# Residue replacements in a minibinder against glycine cleavage system H protein

The target was the H protein of the glycine cleavage system from Actinomycetes, or possibly one domain of it. H proteins carry reaction intermediates between that system's enzymes on a lipoyl arm.

Target sequence: MVSGDGGGASGDGGGADGQDESALRYTTDHEWVRPLGEDLVRVGITGYASRQLGDVVFADLPAEGAEVIGGRAMAEVESTKSVSEVFAPVSGRIAAANDALESEPERVNADPYGEGWLVEIRVADSAALRTALAGMMEVDAYEASTRM

Starting minibinder, 94 residues: EVVPEPFRPRDPDAIPEYAKMYRSGGLELMAYAIRRDGRYYLVIIIEGRYGDKYLRREQIVPVDDEEEIRRFLERLAESAPKFFEKFRRVIRRQ

The predicted pose of the binder on its target:
């Protein structure tokens, strides 16, 4: 759904408000990336990916402090249908992993842009983070990529 | 260590050949298929007791057919150690 209010407000409301989605960046591997500051991003899988994957029963997330390398697998999400790798959208260190998914992995399907987030990554070089984010898709480009 | 165990679910709708159980350090992971109203479901349970704390997670998930059931249960042997590791963290936080 298209958000209509035009305000640039950020928030934790997930994709339902549309304003958070306008700030999101997307990868070709169906990860979304939400900037949380100059050196921190929150990462999850898109609603499209969660629907394609099916009902999630397990999320294997890296531990806090683990190093991740952009473009390499950092996590796995398992559904009843398959296991899908989640790739790090940027290099950095895991600042937080969503502990709620250990007991409620279905949050990935129910609220992929909110409570279904996977990890937060701290990036030492904030200029490199800005460059990486600028190179990612915005929502309109991502939605177009999933249609064809 | 993760140890497979024989397991026969008590649910009358359970499909006996589609049941797996693993045990690790006071925790149990059980998965079994049921058929109800012409549809298949997987029931996935992880539970255990640490000191005076007991936790149980149950998830019932619709599945398309027996092939999906079989592939999931075969995969579970590989996934089970990760399930146990993460669930221990949940218990320790309680």
């Amino acid at each position: 759904m298209v958000s209509g209010d035009g305000g640039g407000a950020s928030g934790d409301g997930g994709g339902a408000d549309g304003q958070d989605e306008s700030a999101l960046r997307y990868t070709t591997d169906h990860e979304w990336v939400r900037p949380l500051g100059e050196d921190l991003v929150r990462v999850g899988i898109t609603g499209y990916a969660s629907r394609q994957l099916g009902d999630v029963v397990f999320a294997d997330l890296p531990a806090e402090g683990a190093e991740v390398i952009g473009g390499r697998a950092m996590a796995e999400v398992e559904s009843t249908k398959s296991v899908s790798e989640v790739f790090a959208p940027v290099s950095g260190r895991i600042a937080a992993a969503n502990d709620a998914l250990e007991s409620e992995p279905e949050r990935v399907n129910a609220d992929p842009y909110g409570e279904g987030w996977l990890v937060e990554i701290r990036v030492a070089d904030s200029a490199a983070l800005r460059t990486a984010l600028a190179g990612m898709m915005e929502v309109d480009a991502y939605e177009a990529s999933t249609r064809m | 260590e993760v140890v497979p165990e024989p397991f026969r679910p008590r649910d009358p709708d359970a499909i006996p050949e589609y049941a797996k159980m693993y045990r690790s350090g006071g925790l149990e992971l059980m998965a079994y298929a049921i058929r109800r109203d012409g549809r298949y479901y997987l029931v996935i349970i992880i539970e255990g007791r640490y000191g005076d704390k007991y936790l149980r997670r149950e998830q019932i998930v619709p599945v398309d057919d027996e092939e999906e059931i079989r592939r999931f249960l075969e995969r579970l042997a590989e996934s089970a150690p990760k399930f146990f590791e993460k669930f221990r963290r949940v218990i320790r936080r309680q």

The target's site combined a hydrophobic strand segment, V57 and F58, with acidic strand residues D60, E76 and E78. Flanking these were a loop bearing T80 and K81 and a helical stretch bearing D99, E102 and S103. The binder faced this surface mainly through its fourth strand and its helix.

All structures and binding changes were computational predictions rather than measurements. Each step was made from, and compared with, the best design so far, called the reference.

## 1. K86R

K86R, in the binder's helix, improved predicted binding and was carried forward. Lysine had touched target F58 and E102 and hydrogen-bonded to the L61 backbone. Arginine lay against target D60, L61 and E102, bonded to the N98 backbone and formed a salt bridge with E102. Its broad guanidinium group probably suited this mixture of acids and backbone carbonyls.

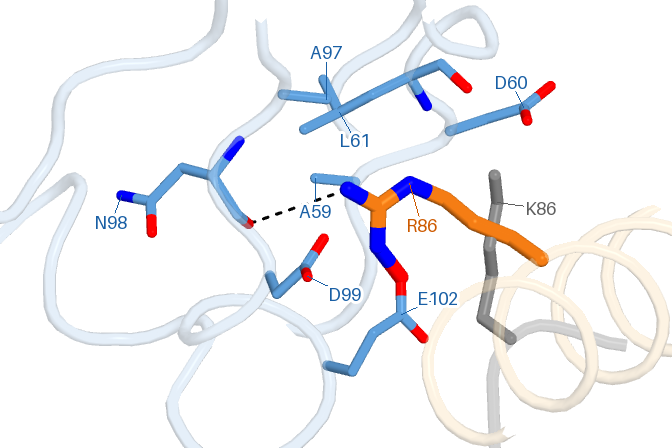
K86R, with the old side chain gray, the new one orange and target residues, including L61, N98 and E102, blue. In every panel, a dashed line is a polar contact in that particular model; the text counts only contacts that most of the models share.

## 2. R57K

R57K, in the fourth strand, was predicted to be severely damaging. Arginine had hydrogen-bonded to the target backbone at V57 and E102 and rested against S103 and P105, whereas lysine kept only the S103 contact. Charge was conserved, so arginine's ability to bridge two backbone segments seemed to matter.

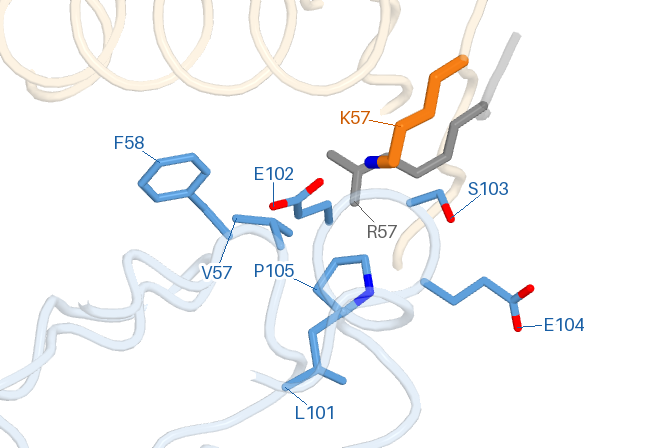
R57K beside target V57, E102, S103 and P105.

## 3. Q59N+R75G

Predicted binding fell sharply with Q59N+R75G. Binder strand residue Q59 had bonded to the target's V56 backbone, while helix residue R75 had paired with target E78. The variant could not be placed reliably. Asparagine may have been too short, and glycine may have loosened the helix besides removing a charge, but their effects were not separated.

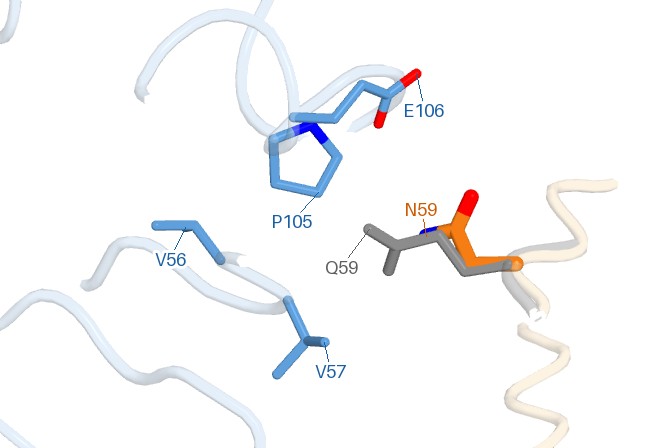
Q59N near target V56 and V57, with the variant superimposed on the reference pose.

## 4. R89V

The helix replacement R89V greatly reduced predicted binding. Arginine had bonded to the backbone of target L61 and touched A63; valine found no lasting partner. Binder L29, L76 and S79 also lost contact with target F58, although binder K82 gained it. In this background, the losses apparently went uncompensated.

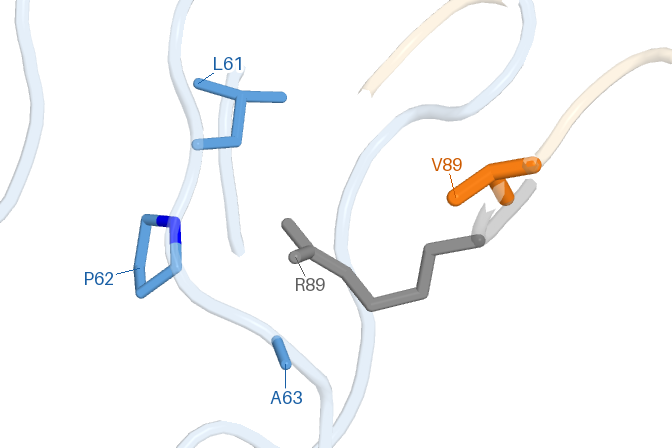
R89V beside target L61, P62 and A63.

## 5. F72E+R86L

Together, the helix replacements F72E+R86L were predicted to be highly damaging. Binder F72 had covered target V57, F58 and T80, and binder R86 had made polar links to N98 and E102. No dependable binding arrangement emerged. An acid facing nonpolar groups, a hydrocarbon facing acids, or both could have been responsible.

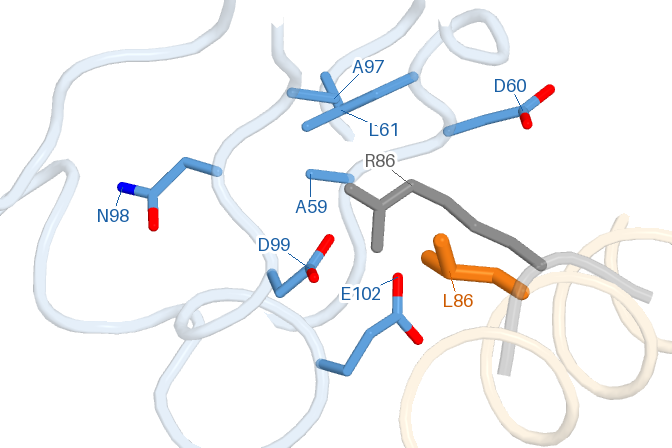
R86L near target D60, N98 and E102, with the variant overlaid on the reference pose.

## 6. K82R

Predicted binding was reduced by K82R in the helix. Lysine had touched target D60 and paired with E76; arginine formed salt bridges with both and reached F58. Meanwhile, binder L29, L76 and S79 lost their contacts with F58, which may have outweighed the added charge pairing.

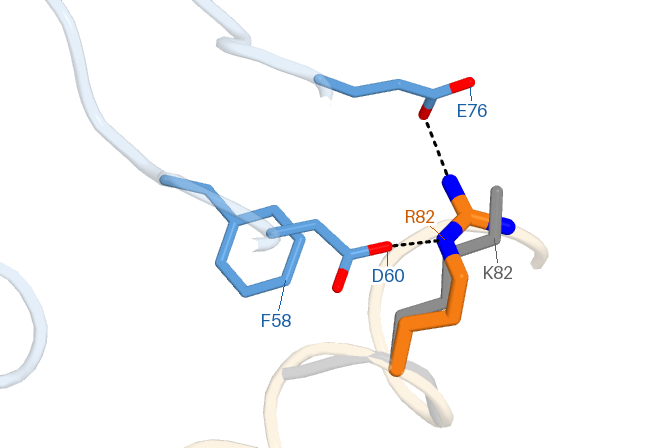
K82R among target F58, D60 and E76.

## 7. V61R

V61R, in the fourth strand, was predicted to be damaging. Arginine retained valine's contacts with target D55 and T80, reached V57, paired with E106 and bonded to the V56 backbone. However, binder Q59 switched its backbone bond from V56 to V57, and binder R57 lost its bond to V57. The longer side chain may have disturbed an already favorable network.

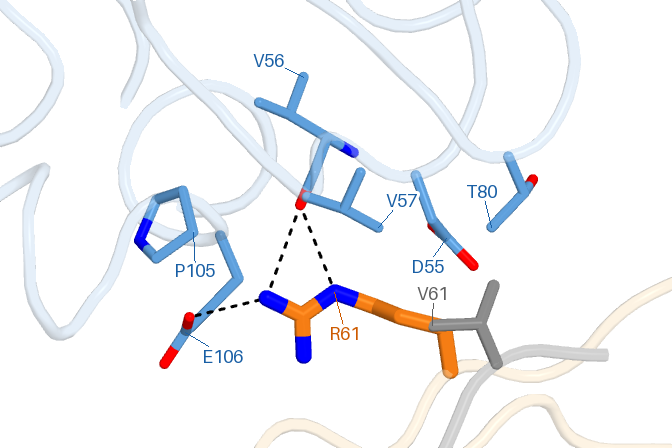
V61R with target D55, V56, T80 and E106.

## 8. L76D+R89P

L76D+R89P caused a large drop in predicted binding. These helix positions had contacted target F58 and the segment from L61 to A63, respectively, and the variant's placement was uncertain. Aspartate is a poor partner for an aromatic ring and proline disrupts helices, so either could have contributed.

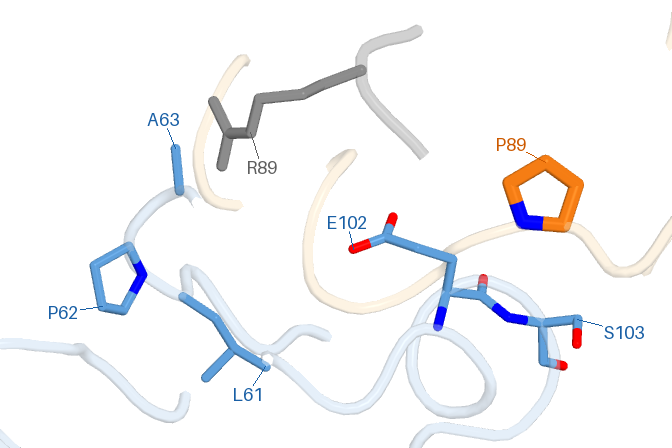
R89P near target L61, P62 and A63, with the variant mapped onto the reference pose.

## 9. V90M

With V90M, late in the helix, predicted binding was reduced. Valine had sat against target D99 and E102, whereas methionine touched only E102. Contacts around target F58 were also rearranged. The compact valine perhaps fitted this edge better than a long, flexible chain.

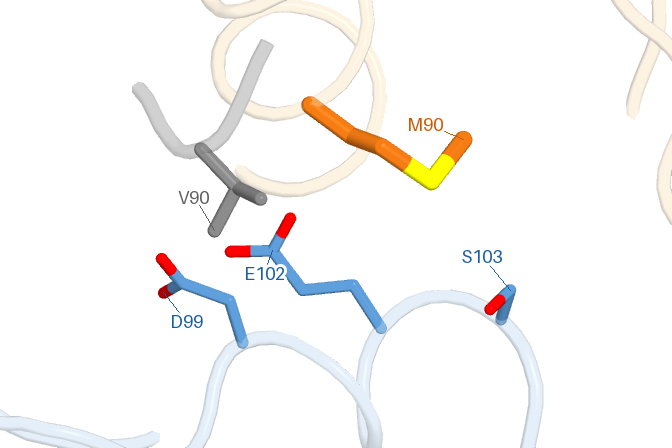
V90M beside target D99, E102 and S103.

## 10. V63I+E68K

V63I+E68K was predicted to be strongly damaging. In a binder loop, isoleucine only grazed target T80, where valine had nestled. In the helix, lysine lost glutamate's hydrogen bond to T80 and made no persistent contact. Repulsion from target K81 was plausible, although neither replacement was tested alone.

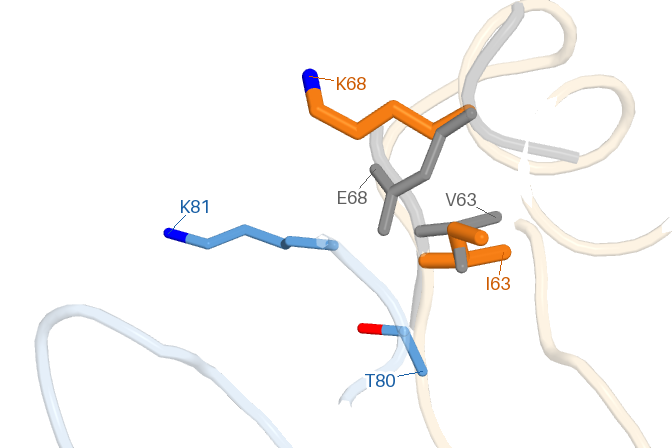
V63I+E68K opposite target T80 and K81.

## 11. R75Q

R75Q reduced predicted binding substantially. From the helix, arginine had lain across target E78, S82 and V83, forming a salt bridge with E78 and a hydrogen bond to the target's S79 backbone. Glutamine retained only the V83 contact, suggesting that this position needed both reach and positive charge.

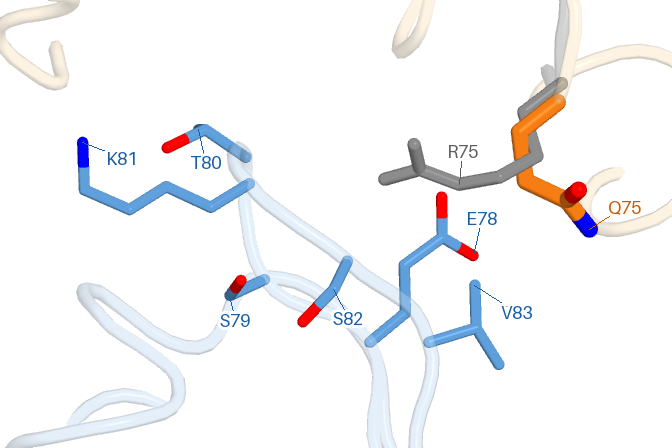
R75Q with target E78, S79, S82 and V83.

## 12. F72L+R93L

Predicted binding was much poorer with F72L+R93L, both in the helix. The pair removed the ring that had met target V57, F58 and T80, and the charge that had paired with target D99. Without a trustworthy model of the new complex, the contacts could not show which loss mattered more.

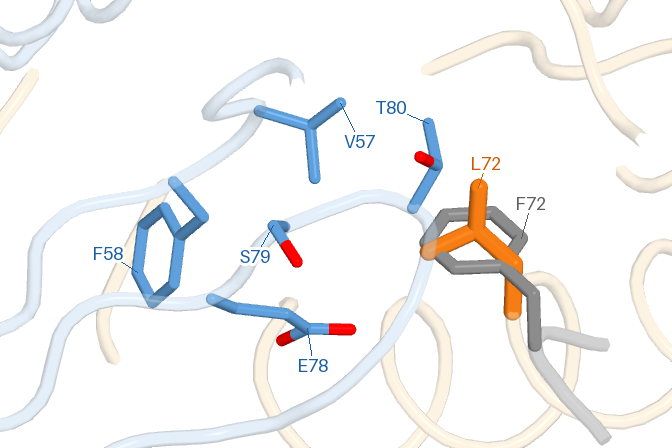
F72L near target V57, F58 and T80.

## 13. L55K+R89V

L55K+R89V was predicted to be advantageous, and both replacements joined K86R in the reference. On the fourth strand, leucine had lacked a stable target partner, whereas lysine hydrogen-bonded to target S103. Binder R57 also gained a salt bridge with target E102. Valine again gave up the contacts with target L61 and A63.

Because R89V alone had fared badly against the same reference in step 4, the recovery pointed to L55K, whose amine probably suited this polar, acidic region. Whether valine contributed anything remained unknown.

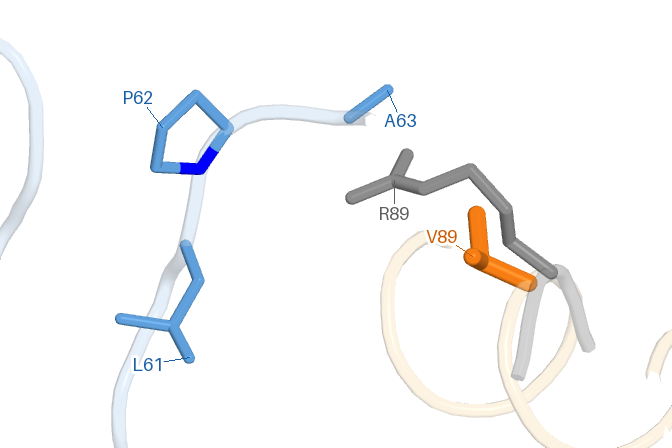
R89V facing target L61, P62 and A63.

## 14. S79R+F83V

The helix pair S79R+F83V lowered predicted binding. Arginine exchanged serine's hydrogen bond to target E78 for salt bridges with E76 and E78, while valine, like phenylalanine, touched target F58. Binder K82 and R86 lost contact with F58, however, and binder R57 lost its E102 salt bridge. These wider losses may have offset the local gains.

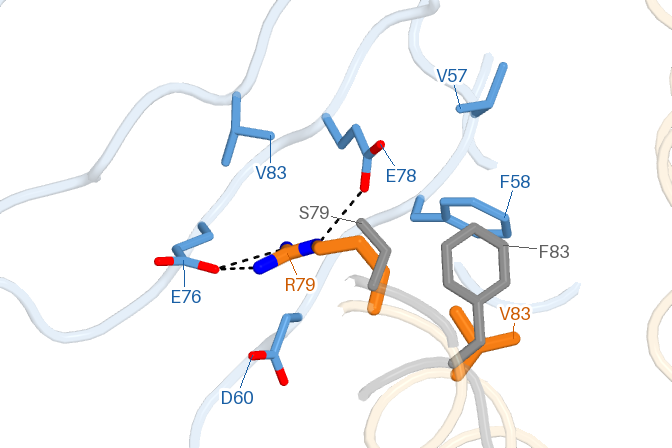
S79R+F83V with target F58, E76 and E78.

## 15. S79R

S79R alone was also predicted to be damaging. Salt bridges with target E76 and E78 again replaced the serine hydrogen bond, but those from binder R57 to target E102 and binder R86 to target D99 disappeared. As in step 14, a bulky residue here seemed to come at the expense of contacts elsewhere.

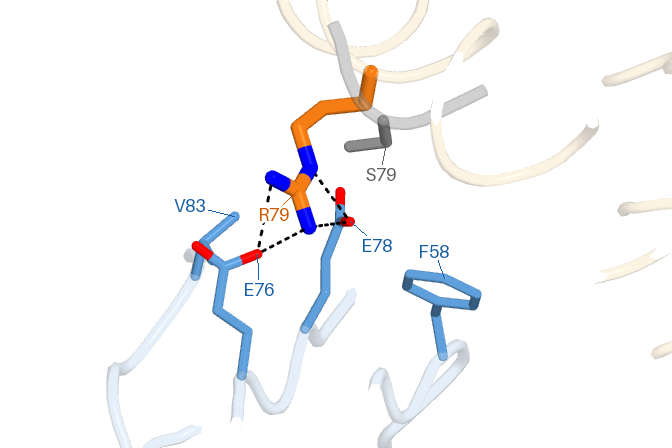
S79R beside target E76, E78 and V83.

## 16. F83V

On its own, F83V sharply reduced predicted binding. Phenylalanine had rested on target F58, and the valine variant could not be positioned with confidence. Lost aromatic packing was a likely cause, although the contacts did not establish why the penalty had been milder alongside S79R.

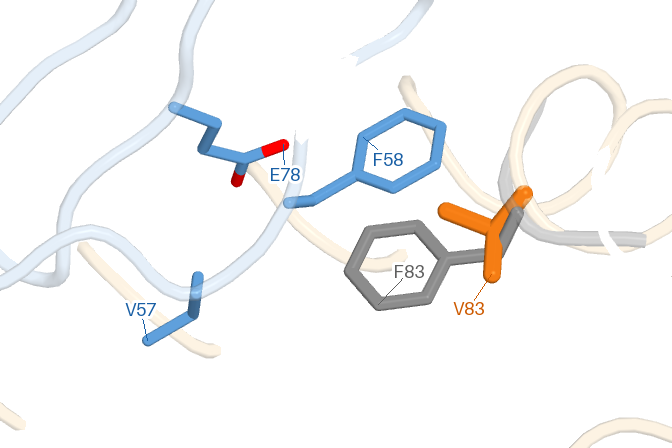
F83V near target V57, F58 and E78, with the variant superimposed on the reference pose.

## 17. F83V+V90A

F83V+V90A was predicted to be very damaging. Both helix side chains shrank and disengaged, position 83 from target F58 and position 90 from target D99 and E102. The binder shifted, losing salt bridges to target E102 and K81. Reduced packing probably unseated the helix, but the share due to V90A was unclear.

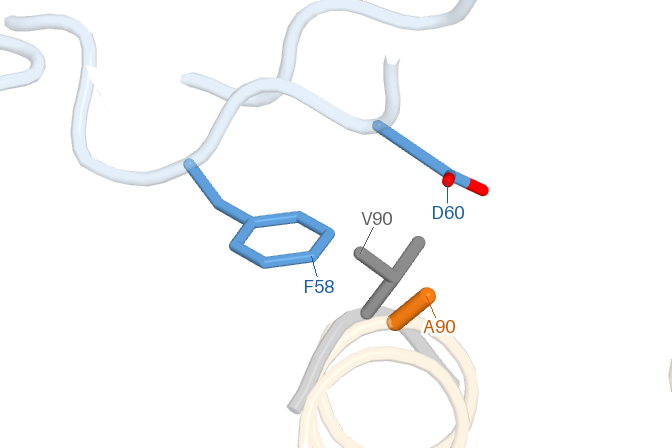
V90A with target F58 and D60, with the earlier binder overlaid on the new pose.

## The resulting design and the target's preferences

The best design came from step 13 and carried L55K+K86R+R89V. Its predicted binding was far better than that of the starting design, and its interface was modelled with confidence.

Final sequence: EVVPEPFRPRDPDAIPEYAKMYRSGGLELMAYAIRRDGRYYLVIIIEGRYGDKYKRREQIVPVDDEEEIRRFLERLAESAPKFFERFRVVIRRQ

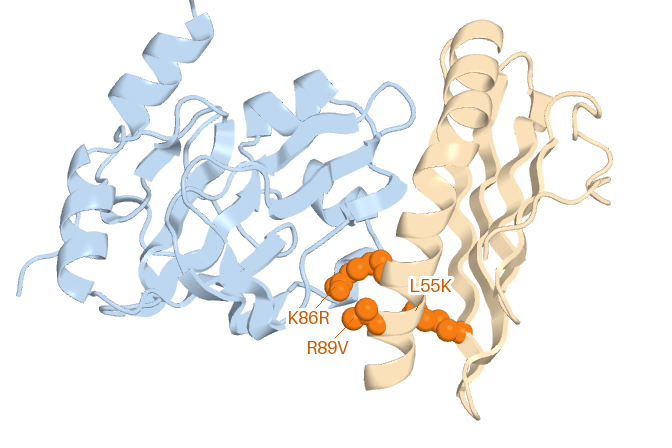
The final complex, with the target pale blue, the binder pale orange and side chains differing from the start as orange spheres.

The predictions favored a hydrophobic centre, with binder I44, F72 and F83 covering target V57 and F58; the case for an aromatic ring was clearest at position 83. Around it, they favored arginines at binder positions 57, 75 and 86, able to reach target acids or backbone carbonyls, and lysine at 55 near target S103. Binder Q59 and E68 supplied hydrogen bonds to target V56 and T80, and R93 paired with target D99, although these were changed only in combinations.

Elsewhere on the binder, the predictions preferred compact residues at 61, 79 and 90, and lysine over arginine at 82. They disfavored removing R89 without compensation and, less certainly, acids facing the hydrophobic centre, positive charge beside target K81, and glycine or proline within the helix. Even on this acidic surface, extra salt bridges were disfavored where they displaced the established contacts around target V57, F58 and E102.